# A minibinder against a LuxR-type helix-turn-helix protein

An arginine stands in the middle of this binding site, between a hydrophobic patch of leucines and a polar surface that carries more positive charge. It belongs to the target, an HTH luxR-type domain-containing protein from Bacteroidales, and the binder is a 93-residue miniprotein. All structures and binding effects described here come from computation, not experiment.

Target sequence: MTAEEFKSTILPAYGAMAATARKILGDDEIAKDAVQDVMRALWEGRERLNAVANGAAYAIRAVRNRCLDIHRQNAGTVMTAVDDVAEAIAVEKNDDLRRLELLSSAIEQLGEPRRTILRLSLSGKSGIEIARAVNMNEGTVRQHLSRSRKELRKLIIQYENI

Starting binder: SSRRQVARVSRLIEFALEAGPGGVEVLFITGNHEISRDDFLRALDEARRRMSGEKAELASAIYERVSKLPENASFDELGDAAQDAVAEYRRRR

This is the structural model for those sequences.
């Protein structure tokens, strides 16, 4: 993601991130610090942020995960059974978010024409619309999509094993 | 188990329809490639009950198209049908 893309897709989510952080953490200063930390991390990692479908939703999800981590740290000074259950739930949600982040990286590893075909599908095009756009038979497009899905699953599984 | 799988896929369906026009394709990359047509329809129906407006209409369009597939339809056939349903729905808007 370029600096211009970051400014147009991630930075405008600041207000929603702050509102989310205030709801979770209950303290304006702690919430501000959490949002700033997430913004810094997103900026520093922006080269890995490929053109995702919804940058704002990604940013809000990142701040929610950070706030849950902070809440667990604070709860470490006051332990309860409820905090243990909340941590288990957050771990499960992190697995889904991690899969989406891995998907963005894995798409860059596809060869052509599969990467182009997959990106058209990710933009909401049907098989026939993709076939028309890339001047291929619809059957050939569907075969490329099937193989792309299989290759991406394989890459995601390999990365998760690290 | 089938019930746990249905519940997981139901949550993924909700995320997919929130993610925009490509969210269904993401589901069929990251989701459970072993799910049957009938279990997918059950998961879709569960997710639909938690949705409203355009997203509920999208879920219904997917349900209608997928329900016409053979019971033994492959995961890729489910994905192709679901994506075509989404593309057609959005094109008519």
């Amino acid at each position: 993601m370029t600096a211009e893309e970051f400014k147009s897709t991630i930075l405008p989510a600041y207000g929603a991130m702050a509102a989310t952080a205030r709801k979770i953490l209950g303290d304006d200063e702690i919430a501000k610090d959490a949002v700033q930390d997430v913004m810094r991390a997103l900026w520093e990692g922006r080269e890995r942020l490929n053109a995702v479908a919804n940058g704002a939703a990604y940013a809000i999800r990142a701040v929610r995960n950070r706030c849950l981590d902070i809440h667990r740290q604070n709860a470490g000074t006051v332990m309860t059974a409820v905090d243990d259950v909340a941590e288990a739930i957050a771990v499960e949600k992190n697995d889904d978010l991690r899969r989406l982040e891995l998907l963005s990286s894995a798409i860059e590893q596809l060869g052509e024409p599969r990467r182009t075909i997959l990106r058209l599908s990710l933009s909401g095009k049907s098989g026939i619309e993709i076939a028309r756009a890339v001047n291929m038979n619809e059957g050939t497009v569907r075969q490329h999509l099937s193989r792309s899905r299989k290759e991406l699953r394989k890459l995601i599984i390999q990365y998760e094993n690290i | 188990s089938s019930r746990r799988q249905v519940a997981r896929v139901s949550r993924l369906i909700e995320f997919a329809l929130e993610a925009g026009p490509g969210g269904v394709e993401v589901l069929f990359i990251t989701g459970n490639h072993e799910i049957s047509r009938d279990d997918f329809l059950r998961a879709l129906d569960e997710a639909r009950r938690r949705m409203s407006g355009e997203k509920a209409e999208l879920a219904s369009a997917i349900y209608e198209r997928v329900s016409k597939l053979p019971e033994n339809a492959s995961f890729d056939e489910l994905g192709d049908a679901a994506q075509d349903a989404v593309a057609e729905y959005r094109r008519r808007r």

That arginine is the target's R149. In the starting model it forms salt bridges with E25 on the binder's helix 2 and with D76 and D80 on helix 5. Helix 2 also lays V26 and I29 against the leucine patch, which includes the target's L100, L103 and L152. Each variant is built on the baseline, the best design up to that point, and compared with it.

## Helix 5, helix 2 and their flanks

G to A at position 79 is computed to be favorable. The glycine, on binder helix 5, only grazes the target's R149, whereas alanine packs against it. The methyl group probably fills a small gap beside the arginine, and alanine also suits a helix better than glycine. Although the binder's I29 loses a backbone hydrogen bond to the target's R153, this variant becomes the baseline.

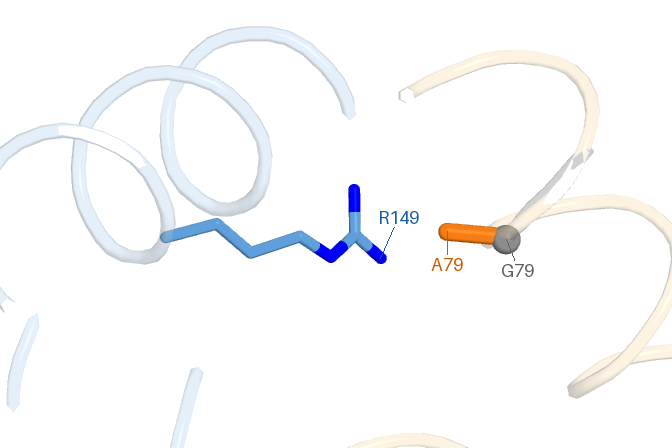
G to A at position 79 beside the target's R149, with the old residue in gray, the new one in orange and target residues in blue. Each close-up shows one of several predicted models, with close polar atoms joined by dashes; the description keeps to bonds found in a majority of the models.

With G to Y at position 22, the predicted effect is negative. This glycine starts helix 2 and makes a backbone-to-backbone hydrogen bond with the target's L122. Tyrosine packs on L122 but lacks that bond, and the neighboring binder residue P21 leaves the target's S123. A new hydrogen bond from the binder's Q83 to the target's K125 backbone does not appear to compensate. Glycine stays.

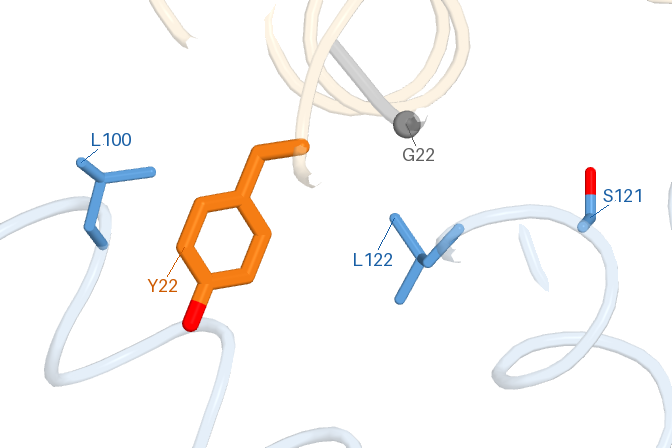
G to Y at position 22, with the target's L100, S121 and L122.

A variant combining A to L at position 19, N to D at position 32 and H to D at position 33 outperforms the baseline in silico. At the end of helix 1, L19 just reaches the target's L100, where alanine has no stable contact. In the loop after helix 2, D32 gives up the asparagine's hydrogen bond to the target's R99. D33 packs on the target's R153 and forms a salt bridge with it, while the baseline's histidine makes no lasting contact. Acidic residues plausibly suit this basic surface, but no single substitution can be credited. All three are carried forward.

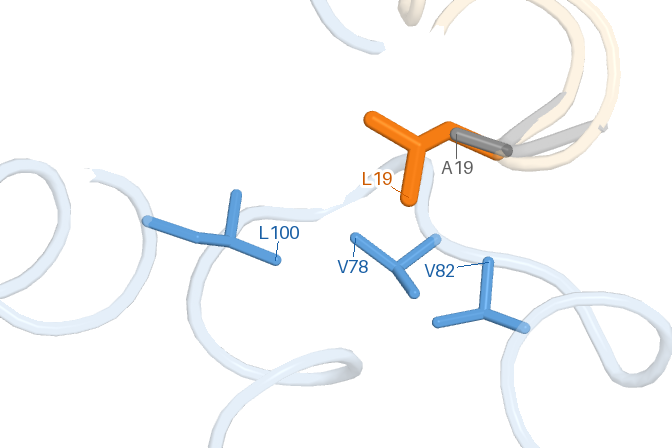
A to L at position 19, with the target's V78, V82 and L100.

D to N at position 84 gives a predicted loss and is dropped. The aspartate, on helix 5, forms a salt bridge with the target's R142 and a hydrogen bond with its G127 backbone, despite lying near the like charge of E138. Asparagine only brushes S126 and G127. This suggests that the charge gains more from R142 than it pays for being near E138.

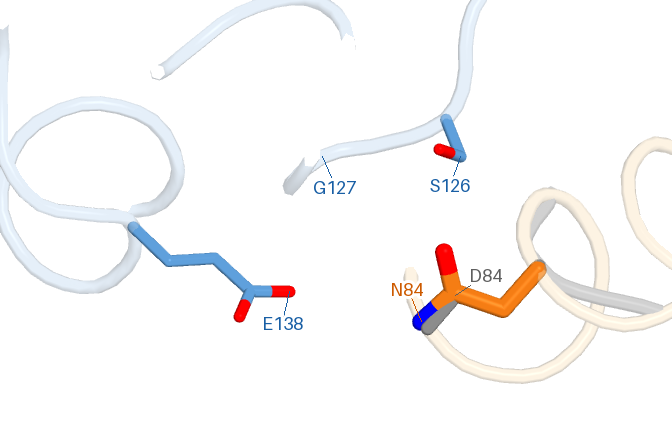
D to N at position 84, with the target's S126, G127 and E138.

G to V at position 22 is predicted to be harmful. Like tyrosine, valine exchanges the backbone hydrogen bond to the target's L122 for side-chain packing. Since two quite different side chains do the same thing, glycine is probably what lets the backbones meet, and it is kept.

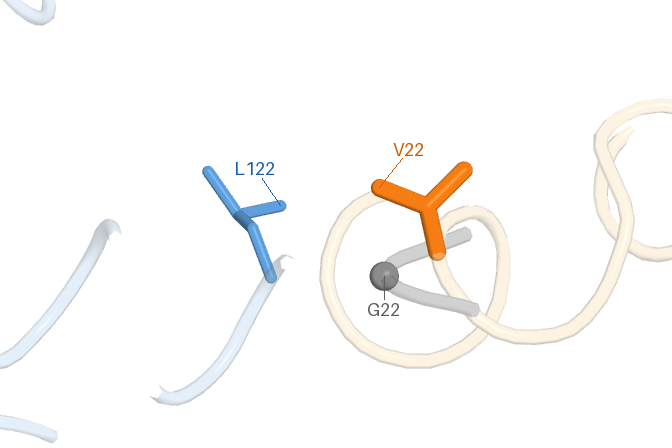
G to V at position 22, with the target's L122.

## Position 18, helix 2 and the adjoining loops

E to L at position 18 is predicted to be harmless, with no clear gain. Neither residue holds a contact with the target from this spot near the end of helix 1, so a hydrophobic side chain has no evident partner. The pose shifts, and the baseline stays as it is.

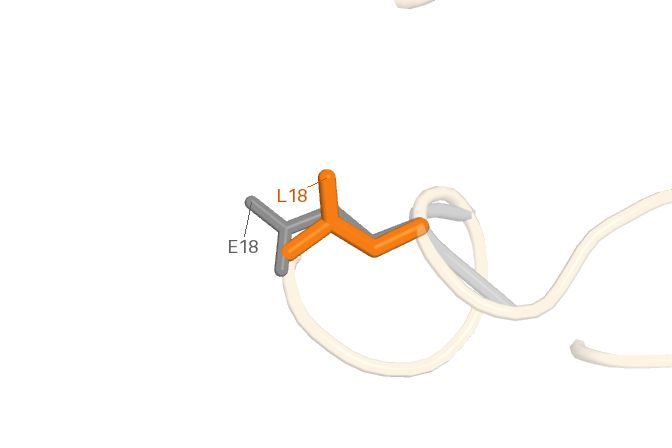
E to L at position 18, with no target residue close enough to be drawn.

I to T at position 29 brings a large predicted loss. From helix 2, isoleucine packs against the target's L103, R149 and L152 and hydrogen-bonds to R153 through its backbone. The smaller, more polar threonine keeps only the packing on R149. The binder's G22 and D84 also lose their hydrogen bonds to the target backbone, so isoleucine seems to seat the wider interface. It is retained.

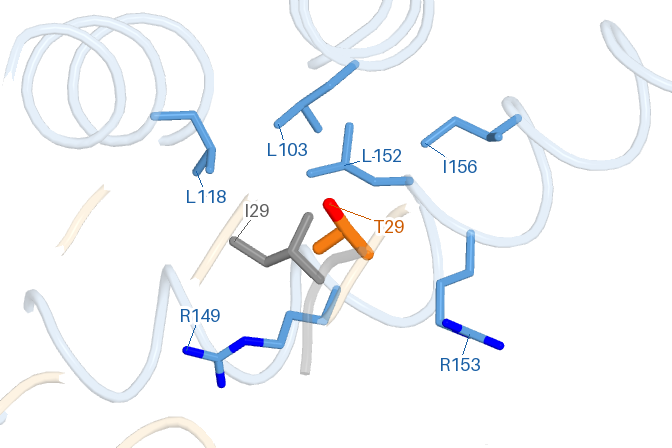
I to T at position 29, with the target's L103, L118, R149, L152, R153 and I156.

The variant with E to P at position 18 outperforms the baseline in silico and replaces it. Proline makes no stable target contact either, and the differences lie elsewhere. The binder's P21 now packs on the target's G124, and D32 gains a backbone hydrogen bond to R153, while E25 stops packing on S121. Leucine brings no predicted gain here, so removing the charge is unlikely to be enough. Proline may instead shape the turn into helix 2.

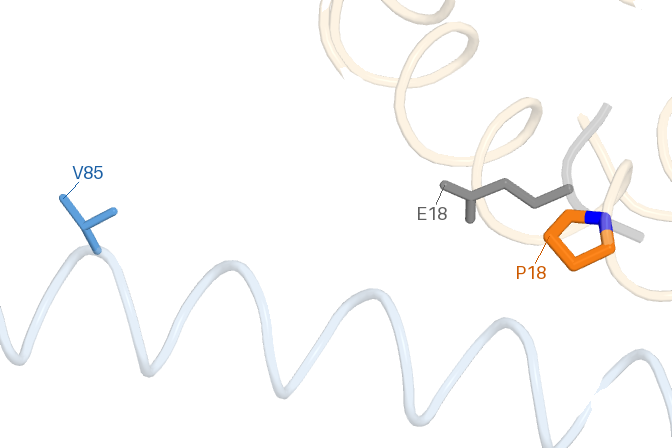
E to P at position 18, with the target's V85.

Together, R to H at position 8, P to A at position 21 and D to E at position 33 are computed to be strongly unfavorable. On helix 1, H8 packs on and hydrogen-bonds to the target's D96, where arginine has no firm contact. However, A21 only skims the target's S123 and G124, on which proline packs, and E33 loses the aspartate's packing on R153. Other contacts rearrange: the binder's G31 and D32 engage the target's R99, while R11 loses its salt bridge to E92 and F15 leaves D96. This variant cannot separate the three effects, and none of its substitutions is kept.

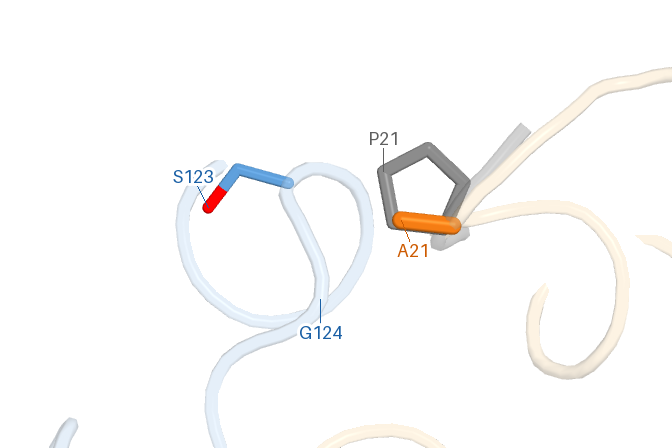
P to A at position 21, with the target's S123 and G124.

G to L at position 31 underperforms by a wide margin in silico. Both residues hydrogen-bond through the backbone to the target's R153, but the rest of the loop suffers. The binder's T30 loses its backbone bond to R99, and D32 and D33 lose their contacts with R153, although helix 2 gains some packing. The loop may need a conformation that comes easily only to glycine, which stays.

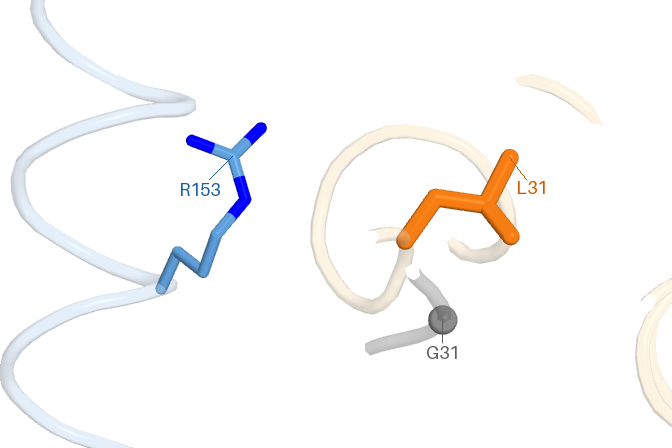
G to L at position 31, with the target's R153.

## Helix 1 and the acidic edge

Combining R to V at position 11, F to L at position 15 and D to Y at position 84 has a strongly negative predicted effect. In the baseline, R11 forms a salt bridge with the target's E92, F15 packs on D96, and D84 holds R142 and G127. None of the replacements keeps a stable contact. The pose shifts, and the binder's R4 and R8 pair with E92 and D96, but L19, P21 and G22 lose contacts. The loss cannot be assigned to one substitution, and the variant is set aside.

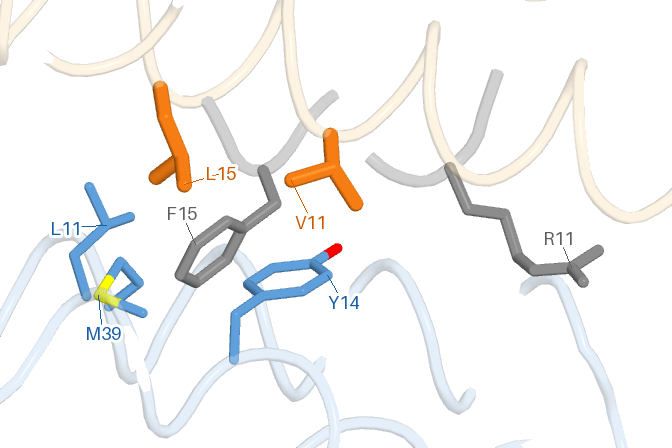
F to L at position 15 and R to V at position 11, with the target's L11, Y14 and M39.

On its own, R to Y at position 11 is predicted to be very harmful. Tyrosine packs on the target's E92 but cannot replace the salt bridge. The pose moves, with the binder's F15 leaving the target's D96 and L19 leaving L100. The charge pair probably holds helix 1 in place, and arginine remains.

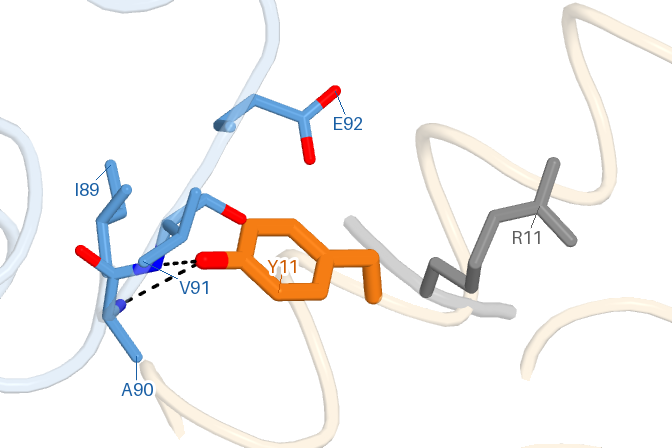
R to Y at position 11, with the target's I89, A90, V91 and E92.

## Helix 5 and the loop before helix 2

D to E at position 76 is computed to be unfavorable and is not adopted. Both residues pack on and hydrogen-bond to the target's S146 and form a salt bridge with R149. The contacts therefore do not explain the result, though the longer side chain may cost more to hold in position.

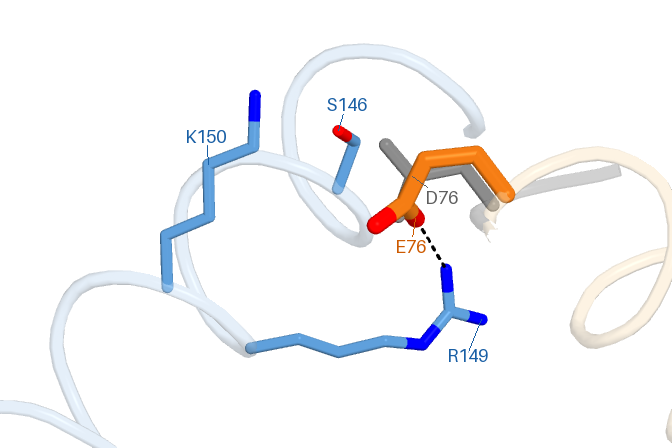
D to E at position 76, with the target's S146, R149 and K150.

A predicted loss also follows D to E at position 80. Aspartate bridges the target's R142 and R149, whereas glutamate keeps only R142. The binder's A79 comes off R149 as well, and a new salt bridge from D33 to the target's R153 does not seem to make up for it. The shorter acid apparently fits better between the arginines, and it stays.

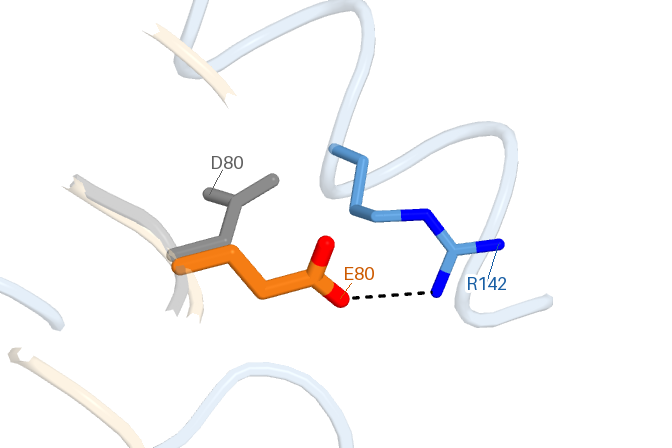
D to E at position 80, with the target's R142.

P to A at position 21, made alone, underperforms badly in silico and is discarded. Alanine keeps the packing on the target's G124 but loses S123. Farther away, the binder's D32 and D84 lose hydrogen bonds to R153 and G127. The proline ring likely both supplies surface and stiffens the loop. This substitution could account for much of the predicted loss in the earlier triple variant that contains it.

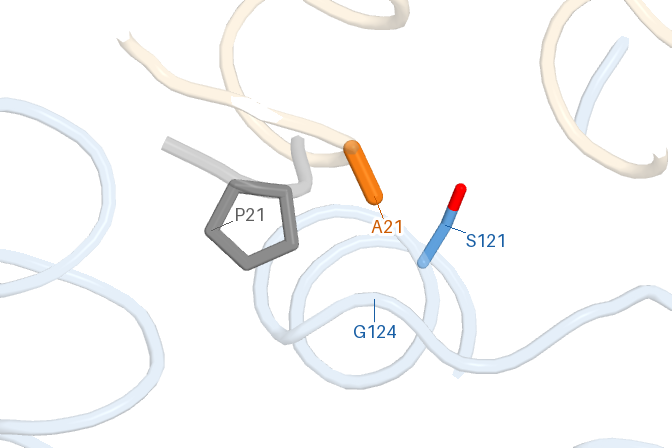
P to A at position 21, with the target's S121 and G124.

A to M at position 79 is computed to be highly unfavorable. Alanine packs on the target's R149, but with methionine no reliable pose emerges, so its contacts cannot be read. Taken with the glycine result, this suggests room for a methyl group but not for a long side chain. Alanine stays.

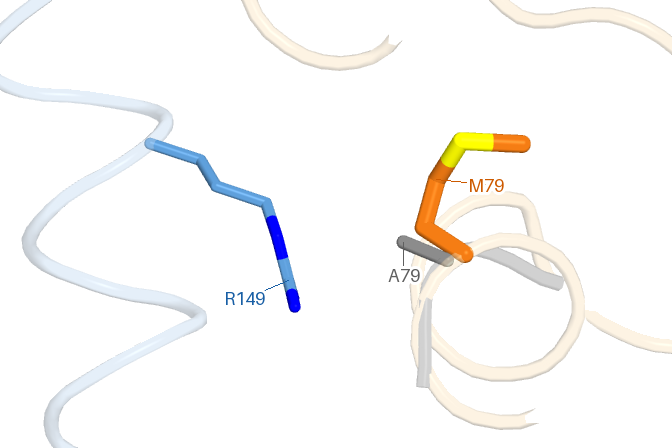
A to M at position 79, laid onto the earlier design's pose, with the target's R149.

## What the target wants

The best design carries P18, L19, D32, D33 and A79. It far outperforms the starting binder in silico, and its interface is predicted with confidence.

Final binder: SSRRQVARVSRLIEFALPLGPGGVEVLFITGDDEISRDDFLRALDEARRRMSGEKAELASAIYERVSKLPENASFDELADAAQDAVAEYRRRR

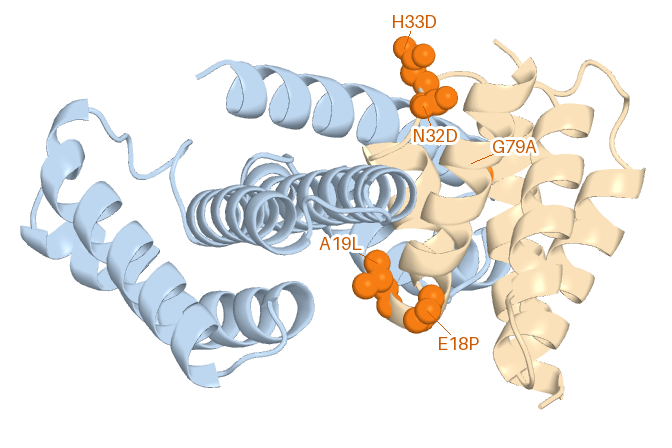
The whole final complex, with the target in pale blue, the binder in pale orange and the side chains that differ from the start as orange spheres.

The predictions favor a hydrophobic center ringed by matched charges. On binder helix 2, I29 supplies nonpolar bulk to the leucine patch, alongside the untested V26 and E25, which pairs with the target's R149. On helix 5, they favor aspartates at 76, 80 and 84 facing the target's R149 and R142, with a small alanine at 79. On helix 1, they favor a positive R11 opposite the target's E92.

Backbone shape appears to matter as well. The models prefer proline at binder positions 18 and 21, and glycine at 22 and 31, where the backbone itself bonds to the target. L19, D32 and D33 are supported only as a group.

The predictions argue against adding side chains at those glycines, replacing P21 with alanine, making position 29 smaller and polar, lengthening the acids at 76 and 80, removing the charge at 11 or 84, and crowding the target's R149 from position 79.